Fitting a nanobody to the helical face of a bacterial antitoxin

The site posed a problem of mixed chemistry. Its helices presented hydrophobic side chains, including phenylalanine, leucine and methionine, interspersed with acidic and basic ones. A binder had to cover the nonpolar surface without shutting those charges away from water or a polar partner. The target was a ribbon-helix-helix domain protein from Eubacteriales, the antitoxin component of a toxin-antitoxin system, and the sequence used may be only one domain of it.

Target sequence: MSTLTVSKERLNFTVDLLITMVVEELAKETGKDYKEVLMDFLTSKTGKALYDDSNGLWHNGPSYIADMYIDEKNHLQK

Starting nanobody: QVQLVESGGGLVQAGDSLRLSCAASGRTFSILLAGWFRQAPGKERERVASIWVEIGLPDYADSVKGRFTISRDNAKRTLYLQMNTLKPEDTAVYYCAALVSGQSLYWGQGTQVTVSS

Co-folded model of the target and the binder:
Amino acid sequence: MSTLTVSKERLNFTVDLLITMVVEELAKETGKDYKEVLMDFLTSKTGKALYDDSNGLWHNGPSYIADMYIDEKNHLQK
Amino acid sequence: QVQLVESGGGLVQAGDSLRLSCAASGRTFSILLAGWFRQAPGKERERVASIWVEIGLPDYADSVKGRFTISRDNAKRTLYLQMNTLKPEDTAVYYCAALVSGQSLYWGQGTQVTVSS
């Protein structure tokens, strides 16, 4: 068993906590229902990228991640 | 403020089942993410199971998949952990944790689960 397996369990929980902070921020800013924002975020490219251990994205704060998500959504709506 | 109180721990034999409960009390708005953690002597606290409370989406540590089930009763503001096919290596103090909207992550005091062979 590699250290990646142990790190992945801790990464996943850390990412879960970060996501709650991001989604709460997005819901406040947009006025949208938390449940809707959470489901949209979890299926977004930004949300999925947080679980990718190789990119280090989870080291960033909630506002940085929220901005990434908003940018992603703006490009999709164009 | 939120207080979390675990119950349901005890001494059981390998192969037995236990159901842990975690009741939330105090003034709360909503719980976003909740989970169960455990800490065995000399080891770090580790996640056992978590759940996105509003959408009911659970996740489990590999060591407990298929044996443990996390659930909640929002009306009673209670989180459950059903532990089936218990093994001696499941022996630990079990803690519940909850992330409350607009607030911090809260921890319970823990309940002891001891599984003898």

All structures and all effects on binding described here were computed, and none was measured in a laboratory. Residues are numbered sequentially along each chain, without an antibody numbering scheme. Each mutant was built from and compared with the working design, meaning the best one so far. Initially that was the starting nanobody, which the model could not place reliably on the target.

The I55F mutant, edited in CDR2, was predicted to be an impaired binder. A branched aliphatic side chain became a larger, flat ring, but neither version docked convincingly, so no contact could account for the loss.

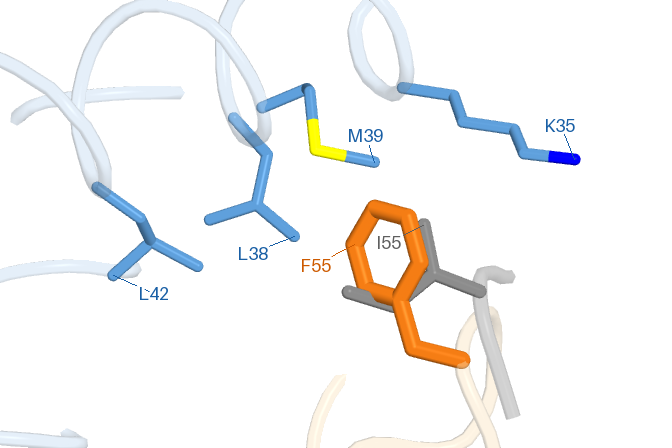
The I55F edit near target Lys35, Leu38, Met39 and Leu42, with the old side chain in gray, the new one in orange and target residues in blue. Here and below, any dashes link polar atoms that lie close in one sampled model; the description keeps to bonds found in a majority of the models.

With L32K in CDR1 and I55F together, predicted recognition of the target was poorer than in the working design. The pose stayed uncertain. Since I55F had already fared worse alone, the new positive charge could not be singled out for blame.

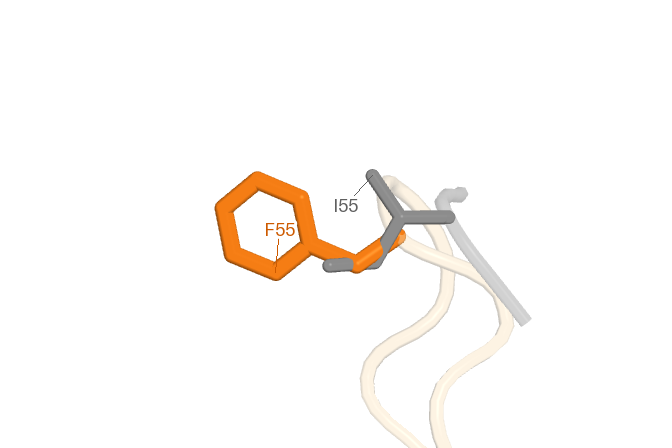
The I55F edit, with the old binder laid onto the new pose and no target residue near enough to draw.

Carrying I55W, the nanobody was expected to bind worse than the working design. Again there was no dependable interface to inspect, although two setbacks with rings suggested that position 55 disliked aromatic bulk.

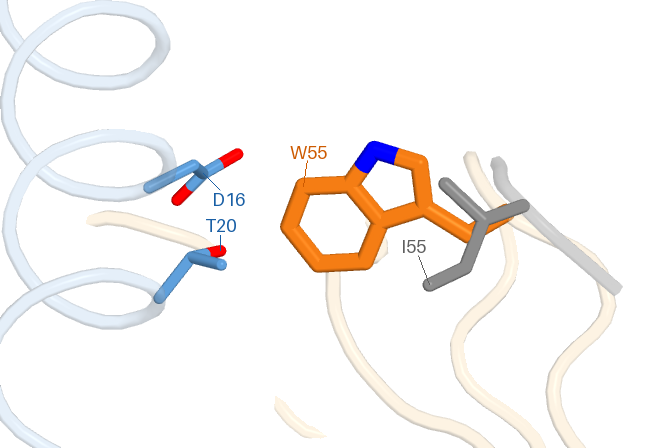
The I55W edit near target Asp16 and Thr20, with the old binder laid onto the new pose.

When G102N was made in CDR3, the model had the nanobody binding about equally well. Asparagine added a polar amide where there had been no side chain, but the docking remained unresolved and the edit was not kept.

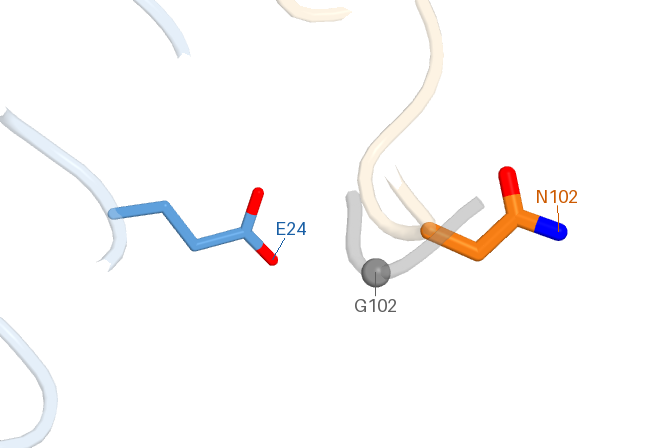
The G102N edit near target Glu24.

The mutant combining L32I and I55A behaved in the prediction as a compromised binder. One edit moved a branch point closer to the backbone and the other cut a side chain down to a methyl group. With no settled pose, I could not say how or which one hurt.

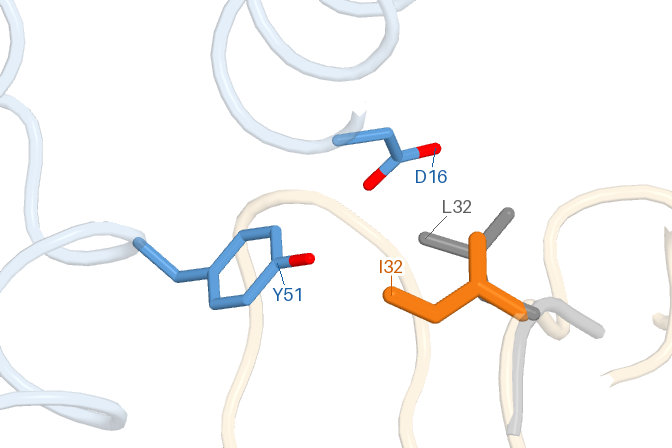
The L32I edit near target Asp16 and Tyr51, with the old binder laid onto the new pose.

For L32F, the computed verdict was a roughly equivalent binder. Both versions lacked a trustworthy placement, so the tie said little about how a ring would fit there. The leucine stayed.

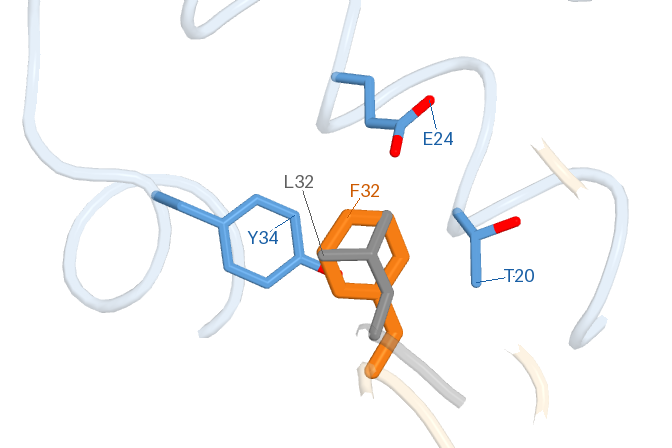
The L32F edit near target Thr20, Glu24 and Tyr34.

In the L33A mutant, also in CDR1, modelled recognition was poorer than in the working design. Alanine offered less hydrophobic surface, a plausible cost, though there were no reliable contacts to confirm it.

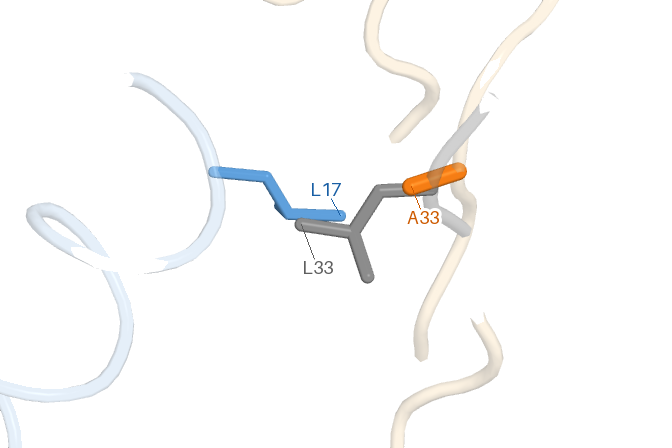
The L33A edit near target Leu17, with the old binder laid onto the new pose.

Carrying L32K and S101P, the nanobody was predicted to bind worse. The pair put a charge in CDR1 and a backbone constraint in CDR3. Their effects could not be separated, and the complex remained ill defined.

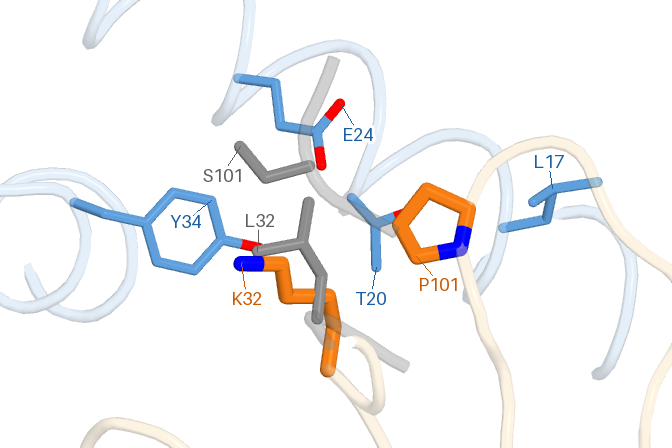
The L32K and S101P edits near target Leu17, Thr20, Glu24 and Tyr34.

With L99V made in CDR3, the nanobody was expected to bind far better. A credible pose now emerged, with the binder's Val99 resting against target Thr20. Valine is shorter than leucine and branches next to the backbone, so it may have let the loop sit closer to the helix, although one contact hardly explained so large a gain. This became the working design.

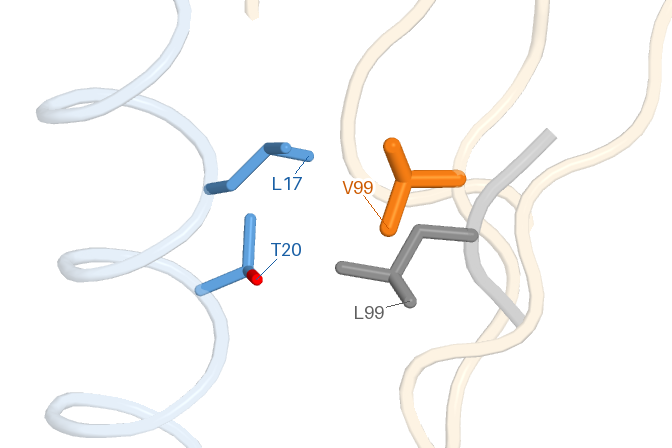
The L99V edit near target Leu17 and Thr20.

The L33F mutant behaved in the model as a weaker binder. The binder's Leu33 had lain against target Asp16 and Thr20, whereas the phenylalanine met Phe13 and Asp16. An aromatic partner apparently did not make up for leaving Thr20. As alanine had also fared worse, leucine seemed about the size this position needed.

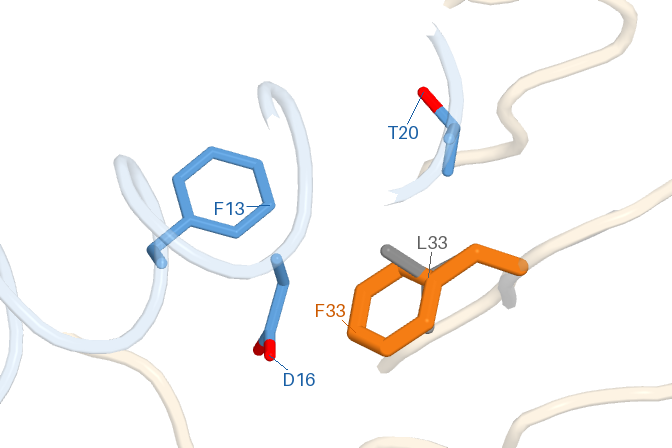
The L33F edit near target Phe13, Asp16 and Thr20.

The predicted verdict on S50W, in CDR2, was an impaired binder. The serine had only grazed target Asp16. The tryptophan leaned on target Phe13, and the binder's Arg47 gained a salt bridge to Asp16. These additions did not explain the loss, but perhaps so large a ring disturbed the surrounding fit.

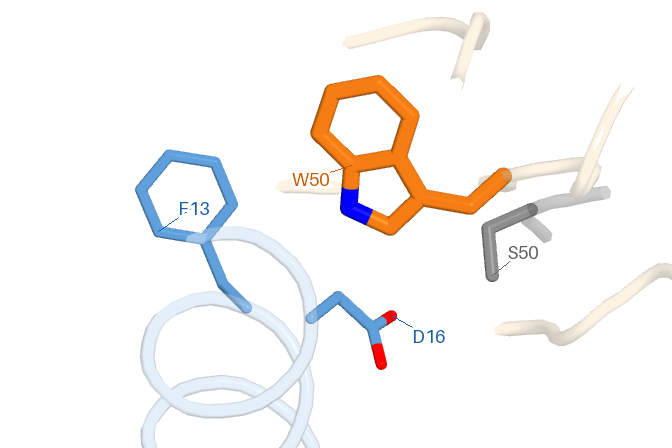
The S50W edit near target Phe13 and Asp16.

In the E54L mutant, predicted recognition improved over the working design. The CDR2 glutamate had lain against target Lys35 without a salt bridge, despite their opposite charges. Leucine kept that contact and added target Tyr34. I inferred that the ring and the lysine's hydrocarbon stem made a better seat for a nonpolar group than for a carboxylate. The edit was carried forward alongside L99V.

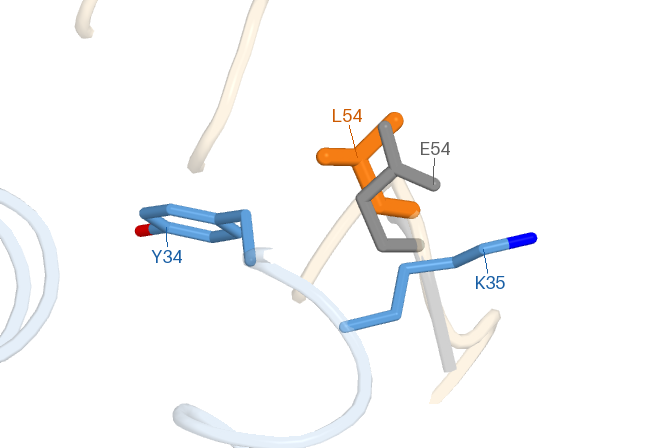
The E54L edit near target Tyr34 and Lys35.

Carrying V99P, the nanobody was computed to bind far worse. Position 99 traded target Thr20 for Leu17, and the binder's Ser101 lost its hydrogen bond to target Glu24, while binder Leu33 and Arg47 picked up target Phe13. Proline restricts the backbone and lacks an amide hydrogen, so it may have distorted CDR3. Set beside leucine and proline, valine seemed to offer compactness with an ordinary backbone.

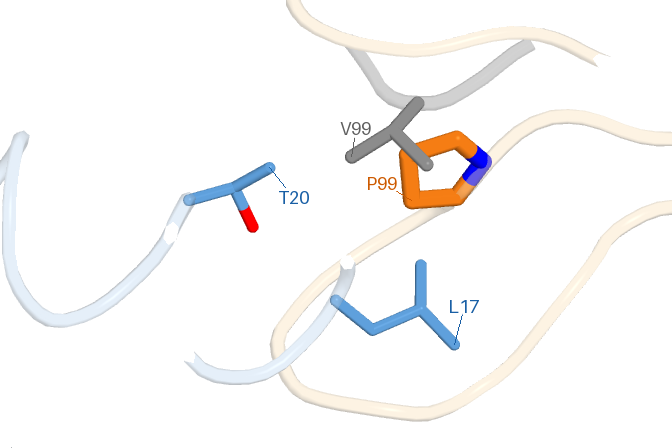
The V99P edit near target Leu17 and Thr20.

When L32F was made again, now in the working design with Val99 and Leu54, the model had it binding far worse. Leucine had touched target Thr20, Glu24 and Tyr34, and the ring kept only Thr20 and Tyr34. Binder Leu33 also lost Thr20, while Val99 gained target Leu17. The ring probably displaced CDR1 from a close fit, a cost that would have been hidden earlier, when there was no settled pose to spoil.

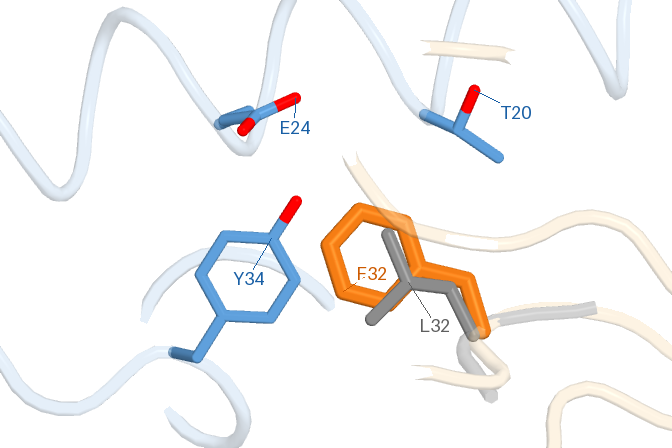
The L32F edit near target Thr20, Glu24 and Tyr34.

The W52F mutant behaved as an improved binder in the prediction. The CDR2 tryptophan had covered target Asp16, Ile19, Thr20, Leu38 and Leu42, and phenylalanine retained all but Thr20. The binder's Leu33 and Arg47 gained target Phe13, and Val99 shifted from Thr20 to Leu17. Much the same shifts had accompanied V99P, so they were no explanation in themselves. More likely the smaller ring suited this largely aliphatic patch. The edit joined the working design.

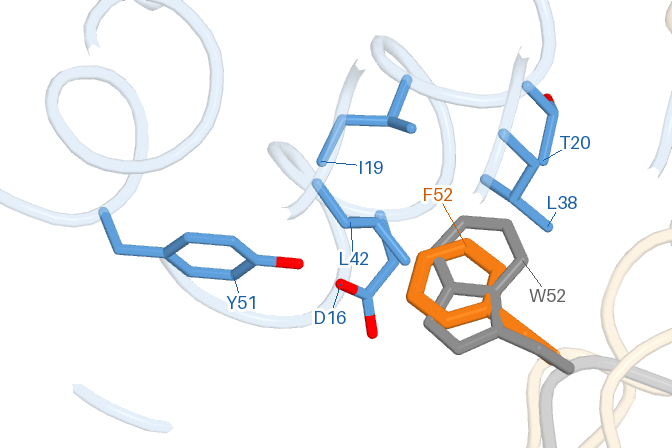
The W52F edit near target Asp16, Ile19, Thr20, Leu38, Leu42 and Tyr51.

For I55V, the modelled verdict was an essentially equivalent binder. Valine met the same target residues as isoleucine, namely Lys35, Leu38 and Met39, and a salt bridge from binder Asp62 to target Lys8 disappeared at no evident net cost. Either branched side chain seemed adequate, and isoleucine was retained.

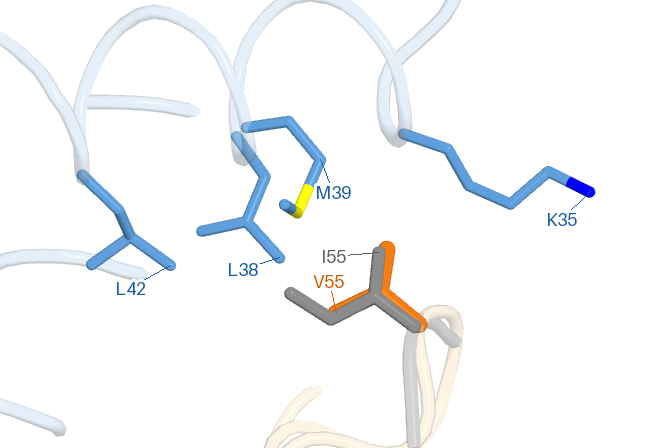
The I55V edit near target Lys35, Leu38, Met39 and Leu42.

With P58A in CDR2 and Q103G in CDR3, predicted recognition improved over the working design. Neither proline nor alanine at 58 touched the target consistently. The binder's Gln103 had rested on target Met21, whereas glycine only brushed Leu17, Met21 and Glu24. The salt bridge from binder Asp62 to target Lys8 was lost, as was the hydrogen bond from binder Ser101 to target Glu24. The contacts thus did not account for the gain. Both edits allowed more backbone freedom, which may have helped the loops settle, but neither was tested alone. Both were kept.

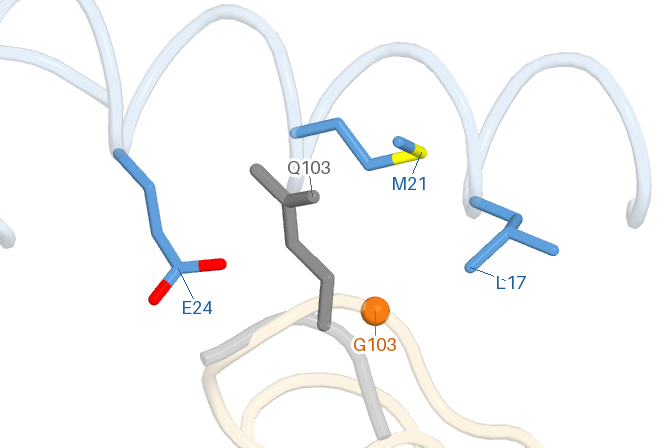
The Q103G edit near target Leu17, Met21 and Glu24.

The best design overall therefore carried W52F, E54L, P58A, L99V and Q103G. It was predicted to bind far better than the starting nanobody, with a confidently modelled interface.

Final nanobody: QVQLVESGGGLVQAGDSLRLSCAASGRTFSILLAGWFRQAPGKERERVASIFVLIGLADYADSVKGRFTISRDNAKRTLYLQMNTLKPEDTAVYYCAAVVSGGSLYWGQGTQVTVSS

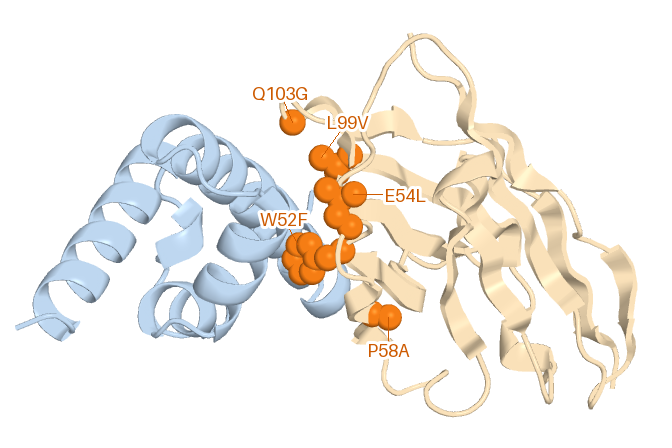
The whole final complex, with the target in pale blue, the binder in pale orange and the side chains that differ from the start as orange spheres.

What the predictions favored against this target was a close cover of modestly sized hydrophobic side chains. In CDR1, leucine at 32 lay on target Thr20, Glu24 and Tyr34, and leucine at 33 spanned Phe13, Asp16, Leu17 and Thr20. In CDR2, phenylalanine at 52 covered target Asp16, Ile19, Leu38 and Leu42, and touched Thr20 in the final model. Leucine at 54 suited target Tyr34 and Lys35, and isoleucine or valine at 55 suited Lys35, Leu38 and Met39. Valine at 99, the edit that first brought a stable pose, finished against target Phe13 and Leu17. The binder's small Ser50 and its framework residues Phe37 and Arg47 also gathered around Phe13.

Polar anchors came from a salt bridge between binder Arg47 and target Glu9 and a hydrogen bond from the backbone of binder Gly102 to target Glu24, while alanine at 58 and glycine at 103 were favored as a pair. The predictions argued against aromatic rings at 32, 33 and 55, tryptophan at 50 or 52, alanine at 33, glutamate at 54, and leucine or proline at 99.